A tryptophan juts from a helix in the middle of this binding site, offering both a broad ring to pack against and an NH group for hydrogen bonding. It belongs to a Lin1244/Lin1753-like N-terminal domain-containing protein from Prolixibacteraceae, and the target here may be just one domain of that protein.

Target sequence: MEIKTPKDALLKNVIKVREITACYGANTVQTWLMAWLVVLANKLDLSITVSQAEETALYLIEELYMLNIAELTLFFTKLVKGDYGSFYNKFNLHTIIQGAKKYRKSRGLILRKLPTEMQRKLIN

Starting design, a 92-residue minibinder: NEKEFMKIGVYLLLDGAQMVLEEVEVTVNPNRKRTKKNALKYLLRKLKAALKALEDEDDKDDEIKKLIKEVKKMIKEVKKAIKELEEEEKAQ

Predicted complex (target, then binder):
């Protein structure tokens, strides 16, 4: 496995959600996140509608726009594995958003420990 | 670089479509089958829009030409999956 930790994903420094949405619009990232949410619900045997997945994707973009695509992929992998808690047979937008906030907090702590020059390269 | 961001958007769309297609193969719950069919219909609309955008590109490099081929292939696969799910619904 090439990317296992939030630090590794951050340092990959691939394109960010914000960069894609600024040029190609939020629609593409929203669609990709909707696909992830449908897959997540299926793997955890949860009921979700496409409308719920689209709405949840918009909240995720708002919370995680600073993440790059590798970070977002890792976030979903950790979410599926239960690193941010269990869903207990029910799709729960709040649980997903709380997981996103935990990922962002961990990311901030990692970023703060990096040399200032590297921080500038990775921000925005 | 709008052209490069367009290419990335298409790669993400193809990845999303592939993820949903792979999950269809193991679905038993009728509500999850209906959700997957609806997700595939949504993805089909986005794939068709992406194809139009790629075909409208004035300066098609080799990567654009490859993406057109990949999107057309994905459209076929998604249409087939939708049809199979609809036939399953009619049977029960």
């Amino acid at each position: 496995m090439e990317i296992k930790t939030p630090k590794d994903a951050l340092l990959k420094n691939v394109i960010k959600v914000r960069e894609i949405t600024a040029c190609y619009g939020a629609n593409t990232v929203q669609t990709w996140l909707m696909a992830w949410l449908v897959v997540l619900a299926n793997k955890l045997d949860l009921s979700i509608t496409v409308s719920q997945a689209e709405e949840t994707a918009l909240y995720l973009i708002e919370e995680l726009y600073m993440l790059n695509i590798a970070e977002l992929t890792l976030f979903f992998t950790k979410l599926v594995k239960g690193d941010y808690g269990s869903f207990y047979n029910k799709f729960n937008l709040h649980t997903i958003i709380q997981g996103a906030k935990k990922y962002r907090k961990s990311r901030g702590l990692i970023l703060r420990k990096l040399p200032t020059e590297m921080q500038r390269k990775l921000i925005n | 670089n709008e052209k490069e961001f367009m290419k990335i958007g298409v790669y993400l769309l193809l990845d999303g479509a592939q993820m949903v297609l792979e999950e269809v193969e193991v679905t038993v719950n009728p509500n999850r089958k209906r959700t997957k069919k609806n997700a595939l219909k949504y993805l089909l609309r986005k794939l068709k829009a992406a194809l139009k955008a790629l075909e409208d590109e004035d300066d098609k490099d080799d990567e654009i030409k490859k993406l057109i081929k990949e999107v057309k292939k994905m459209i076929k696969e998604v249409k087939k999956a939708i049809k199979e799910l609809e036939e399953e619904e009619k049977a029960q």

The binder meets the target with two helices and the loop between them. Its first helix crosses that tryptophan, Trp32, while its second runs past the target's Thr31, Met34 and Val38. Each trial makes replacements in the baseline, the best design so far. All structures and outcomes here are computer predictions, not laboratory measurements.

## Trial 1: Ala39

What happens with threonine in place of Ala39, in the binder's second helix?

Result: The replacement is predicted to destabilize the complex, so the baseline stays. Both residues touch the target's Val38, but nearby the binder's Tyr42 loses its hydrogen bond to the target's Glu54, and the binder's Leu43 leaves Met34. The branched threonine may be too bulky for this spot.

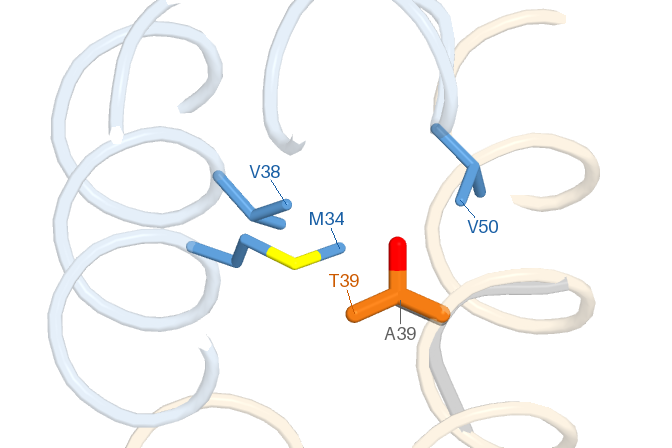
Threonine in place of Ala39 by the target's Met34, Val38 and Val50, with the old side chain gray, the new one orange and target residues blue. In every panel, a dashed line is a polar contact in that particular model; the text follows the consensus of the predictions, so the two can differ.

## Trial 2: Phe5 and Val20

How does the first helix fare with alanine in place of Phe5 and isoleucine in place of Val20?

Result: The modelled interface improves, and this becomes the baseline. Phenylalanine covered the target's Ile15, Glu19 and Cys23, whereas alanine touches only Cys23. Isoleucine keeps valine's contact with the target's Ala35 and extends to Val38, and the binder's Leu13 settles against Thr28. Fuller hydrophobic packing at position 20 could explain the gain, but neither replacement is tested alone.

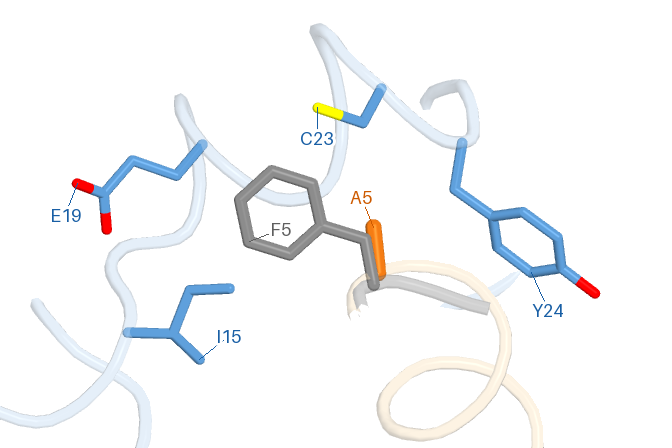
Alanine in place of Phe5, with the target's Ile15, Glu19, Cys23 and Tyr24.

## Trial 3: Glu25

Does valine in place of Glu25, in the binder's loop, make a difference?

Result: Predicted binding is essentially unchanged, and the baseline stands. Either side chain only grazes the target's Asn42, which probably explains why removing the charge matters so little.

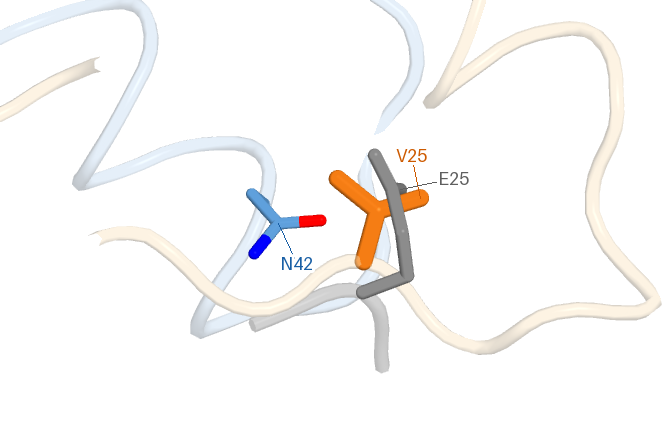
Valine in place of Glu25, beside the target's Asn42.

## Trial 4: Gly9 and Lys46

What about leucine in place of Gly9 in the first helix, with asparagine in place of Lys46 in the second?

Result: The pair is predicted to impair binding severely and is dropped. The variant has no reliable bound arrangement to inspect. In the baseline, glycine sits just off the target's Tyr24 and Thr28, and lysine hydrogen-bonds to Asn27. Leucine may crowd the target, or the shorter asparagine may fall short of its partner.

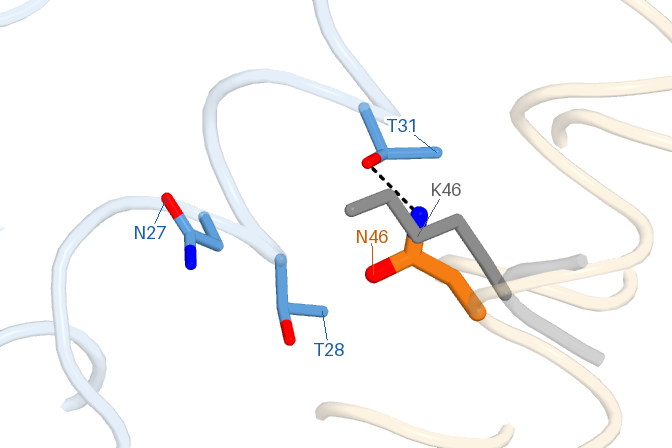
Asparagine in place of Lys46, with the target's Asn27, Thr28 and Thr31.

## Trial 5: Leu43

What does threonine in place of Leu43 do in the second helix?

Result: This design is predicted to bind far worse, leaving the baseline as it was. Leucine rests against the target's Thr31, which threonine hardly reaches. The binder's Leu13 and Ile20 also lose their contacts with Thr28 and Val38, respectively. A shorter, more polar residue that is less suited to helices seems to loosen packing well beyond its own position.

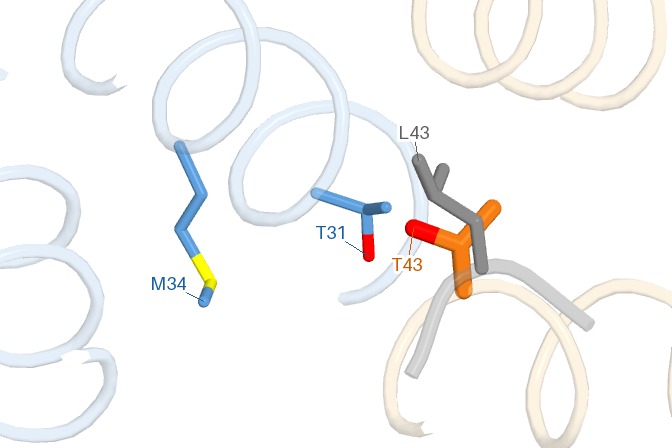
Threonine in place of Leu43, near the target's Thr31 and Met34.

## Trial 6: Asp15 and Lys46

What follows from histidine in place of Asp15 in the first helix and glutamate in place of Lys46 in the second?

Result: The combination is computed to be favorable and is carried forward. Histidine preserves aspartate's hydrogen bond to the target's Trp32, without needing a negative charge beside that ring. Glutamate gives up lysine's hydrogen bond to the target's Asn27 and lies against Thr31. The binder's Asn38 and Ala39 gain contacts with Val50 and Met34, respectively, while its loop loosens from Asn42. Either replacement, or both, could be responsible.

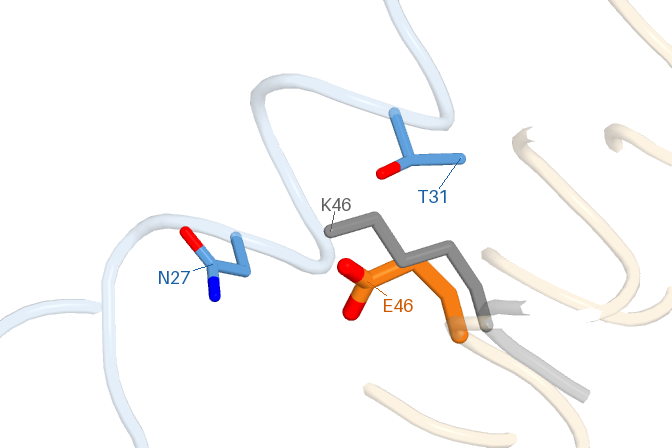
Glutamate in place of Lys46, with the target's Asn27 and Thr31.

## Trial 7: Glu23 and Glu46

How do leucine in place of Glu23 in the loop and glutamine in place of Glu46 in the second helix compare?

Result: The modelled interface holds about level, so neither is kept. Leucine retains glutamate's contact with the target's Val39 and adds Asn42, while glutamine touches Thr31 as its predecessor did. Neither negative charge appears essential.

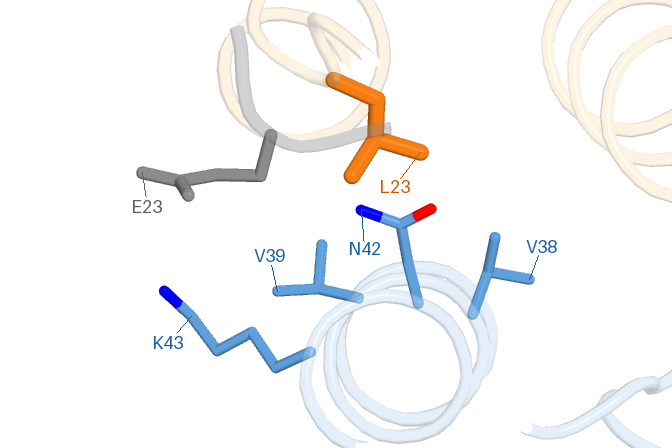
Leucine in place of Glu23, by the target's Val38, Val39, Asn42 and Lys43.

## Trial 8: Gly9 and Arg32

What happens with phenylalanine in place of Gly9 in the first helix and methionine in place of Arg32 in the second?

Result: The modelled interface deteriorates, and the baseline remains. Phenylalanine presses on the target's Thr28, while the binder's Leu13 loses its contact there, suggesting competition for the same space. Methionine trades arginine's salt bridge with the target's Asp45 for packing against Val38, Ser47 and Ile48. The cost cannot be assigned to one replacement.

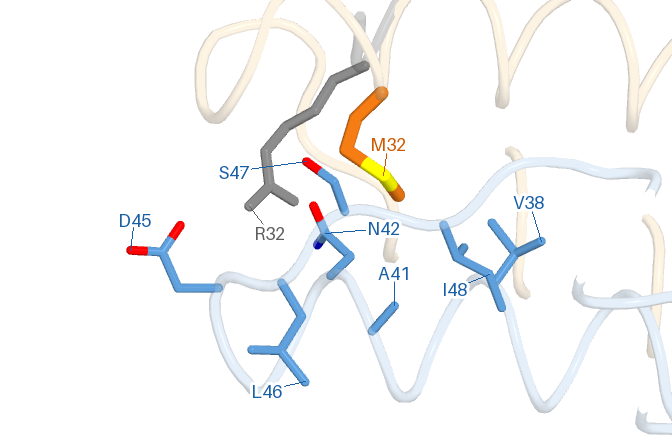
Methionine in place of Arg32, with the target's Val38, Asn42, Asp45, Ser47 and Ile48 among the residues shown.

## Trial 9: Arg32

What about lysine in place of the binder's Arg32, on its own?

Result: The design is predicted to bind about as well as before, and arginine stays. Lysine is also long and positively charged, and it reproduces both the packing and the salt bridge with the target's Asp45.

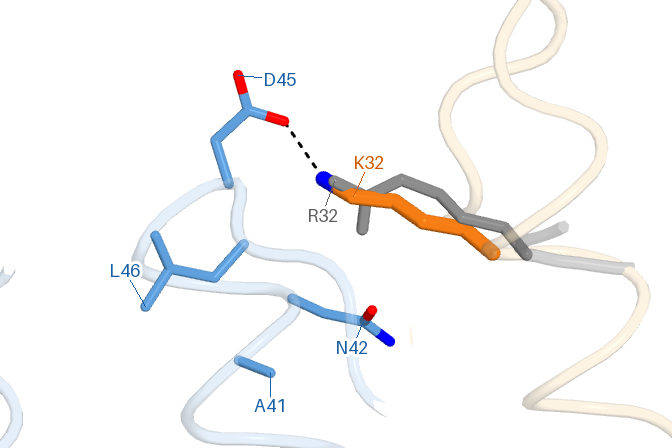
Lysine in place of Arg32, near the target's Ala41, Asn42, Asp45 and Leu46.

## Trial 10: Ala53

What is the effect of aspartate in place of Ala53, farther along the second helix?

Result: The replacement is predicted to stabilize the complex and joins the baseline. Alanine scarcely reaches the target's Tyr24, but aspartate touches it and forms a hydrogen bond. A carboxylate is a natural partner for a tyrosine hydroxyl, so this new link probably accounts for the gain. The binder's Glu23 also returns to packing against the target's Asn42.

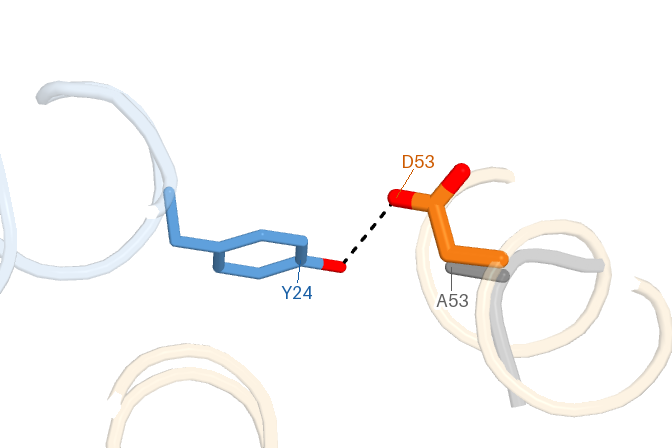
Aspartate in place of Ala53, beside the target's Tyr24.

## Trial 11: Met6

How does glutamine in place of Met6 sit in the first helix?

Result: The replacement is computed to be neutral and is not adopted. Both residues lie against the target's Tyr24. Their similar length suggests that reach matters more here than a fully hydrophobic side chain.

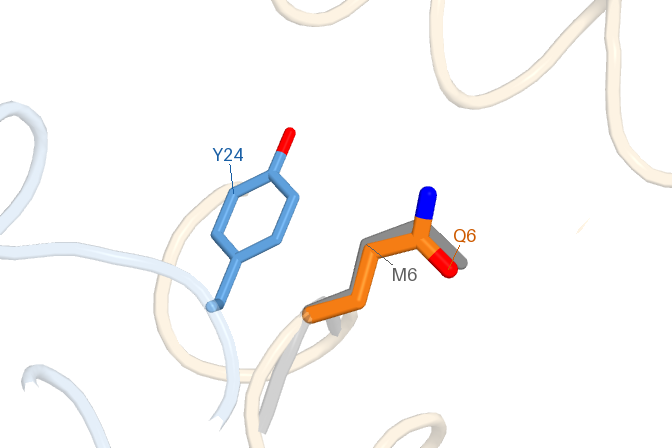
Glutamine in place of Met6, beside the target's Tyr24.

## Trial 12: Glu23 and Arg32

What comes of glutamine in place of the loop's Glu23, with tyrosine in place of the second helix's Arg32?

Result: Predicted binding hardly moves, so the baseline is retained. Like glutamate, glutamine touches the target's Val39 and hydrogen-bonds to Asn42. Tyrosine packs against Asn42, abandoning arginine's salt bridge with Asp45. That bridge looks dispensable, at least in this combination.

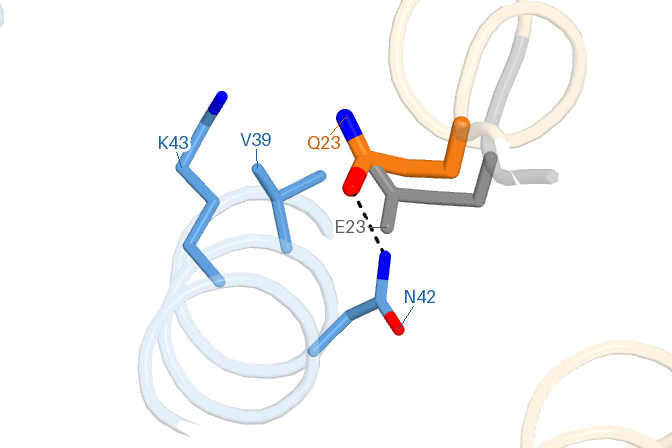
Glutamine in place of Glu23, with the target's Val39, Asn42 and Lys43.

## Trial 13: Met19

What does phenylalanine in place of Met19 do in the first helix?

Result: It is predicted to destabilize the complex greatly, and methionine stays. The baseline's flexible side chain fits against the target's Ala35 and Trp36, whereas the variant finds no convincing way to dock. Both residues are hydrophobic, so the likely problem is shape: a rigid, wide ring cannot bend as methionine does.

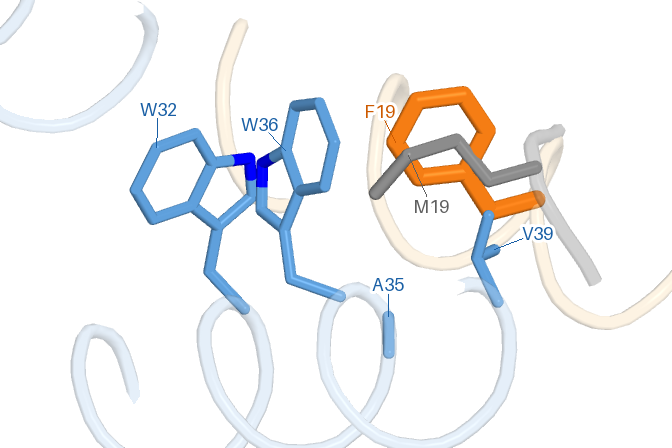
Phenylalanine in place of Met19, with the target's Trp32, Ala35, Trp36 and Val39.

## Trial 14: Glu23 and Glu46

And isoleucine in place of Glu23 in the loop, with arginine in place of Glu46 in the second helix?

Result: The modelled interface neither improves nor deteriorates appreciably, and the baseline carries on. Isoleucine keeps the packing against the target's Val39 and Asn42 but loses the hydrogen bond. Arginine keeps the contact with Thr31 and also reaches Asn27. Tolerance of this charge reversal suggests that position 46 has no strong charge preference.

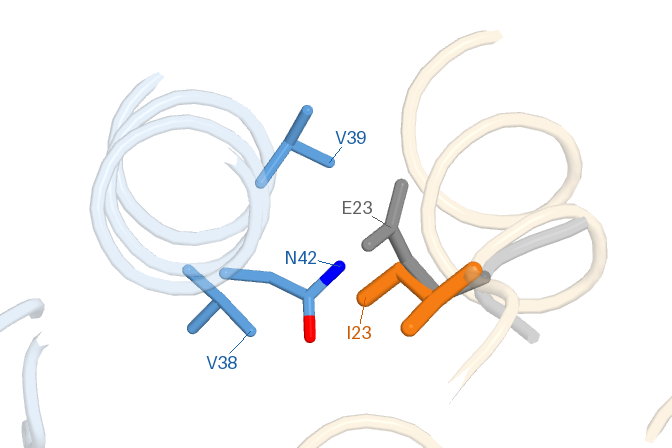
Isoleucine in place of Glu23, by the target's Val38, Val39 and Asn42.

## Trial 15: Gly9

How does glutamate in place of Gly9 fare in the first helix?

Result: Binding is predicted to be far worse, so glycine remains. No trustworthy bound structure emerges. Glutamate would push a charged side chain into the gap beside the target's Tyr24 and Thr28. Together with the leucine and phenylalanine variants, both of which had a second replacement, this suggests that added bulk is poorly accommodated here.

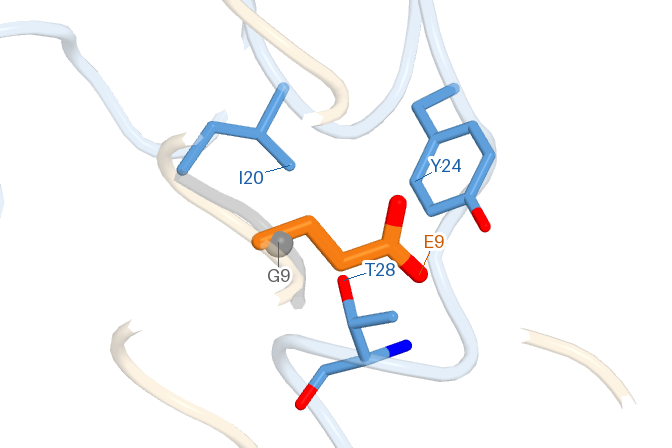
Glutamate in place of Gly9, laid onto the earlier design's pose, with the target's Ile20, Tyr24 and Thr28.

## Trial 16: Asn38

Does arginine in place of Asn38 change anything in the second helix?

Result: It is predicted to make little difference to binding and is left out. Both residues touch the target's Val50. Arginine gains no partner for its charge, which may be why its extra length brings no benefit.

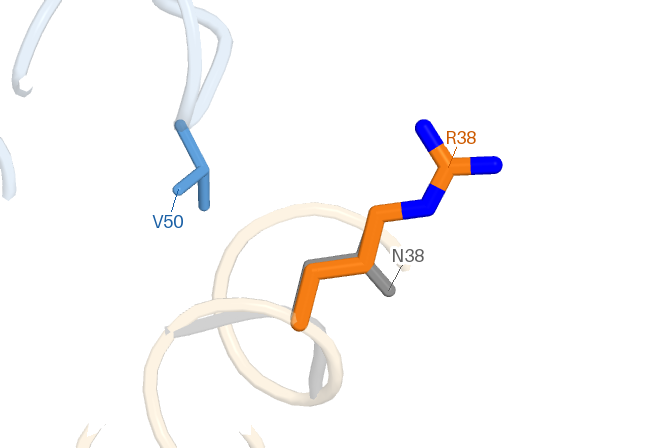
Arginine in place of Asn38, beside the target's Val50.

## Trial 17: Leu12

What happens with proline in place of Leu12, in the middle of the first helix?

Result: The replacement is computed to be highly unfavorable and is discarded. Leucine nestles among the target's Val29, Trp32 and Ile69, while the variant's placement is too uncertain to interpret. Proline cannot fill the same space and lacks the backbone NH that a helix needs, so it probably harms both packing and fold.

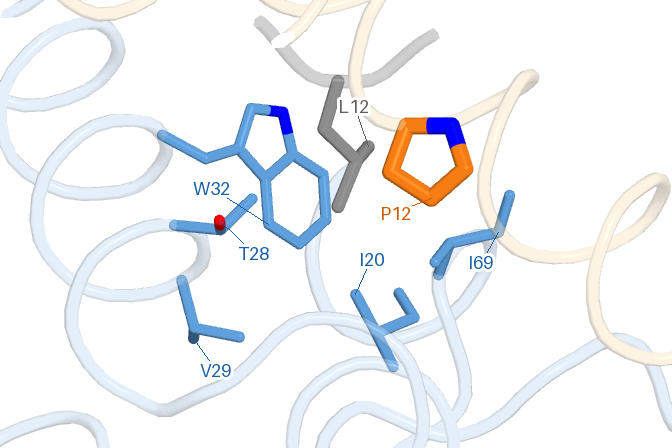
Proline in place of Leu12, with the target's Ile20, Thr28, Val29, Trp32 and Ile69.

## Trial 18: Leu13 and Ala39

What about phenylalanine in place of Leu13 in the first helix and serine in place of Ala39 in the second?

Result: The modelled interface deteriorates sharply, and the baseline is kept. In that baseline, leucine contacts the target's Thr28 and Thr31, and alanine contacts Met34. The variant yields no dependable complex. The ring may overcrowd the threonines, or serine's hydroxyl may suit its hydrophobic surroundings poorly, but this trial cannot separate the two.

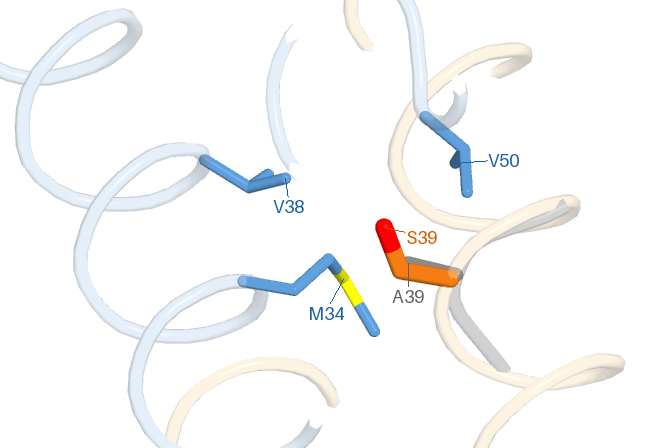
Serine in place of Ala39, laid onto the earlier design's pose, with the target's Met34, Val38 and Val50.

## The overall best design

The best design is the baseline set in trial 10. It carries alanine in place of Phe5, histidine in place of Asp15, isoleucine in place of Val20, glutamate in place of Lys46 and aspartate in place of Ala53. It is predicted to bind far better than the starting design, and its interface is modelled with confidence.

Final sequence: NEKEAMKIGVYLLLHGAQMILEEVEVTVNPNRKRTKKNALKYLLRELKAALKDLEDEDDKDDEIKKLIKEVKKMIKEVKKAIKELEEEEKAQ

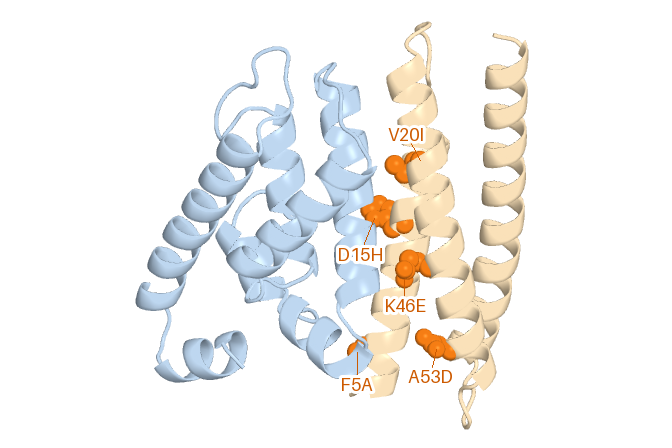
The whole final complex, with the target pale blue, the binder pale orange and side chains that differ from the start as orange spheres.

## What this target wants

The predictions favor a closely fitted hydrophobic center. On the binder, that means leucine at 12 against the target's Trp32, flexible methionine at 19 against Ala35 and Trp36, and leucine at 43 against Thr31. Leu13 and Ile20 extend this packing in the best design, though neither is tested alone. Binder positions 9 and 39 appear to need small residues, glycine and alanine respectively.

Around that center, the best-supported addition is aspartate at 53, hydrogen-bonded to the target's Tyr24. The favored design also pairs its His15 with the target's Trp32, its Tyr42 with Glu54 and its Thr35 with the backbone of Ile48, though the last two binder residues are never varied. Binder positions 6, 23, 25, 32, 38 and 46 each tolerate some substitution.

The predictions argue against bulk or charge at binder position 9, proline at 12, a phenylalanine ring at 19, and threonine at 39 or 43.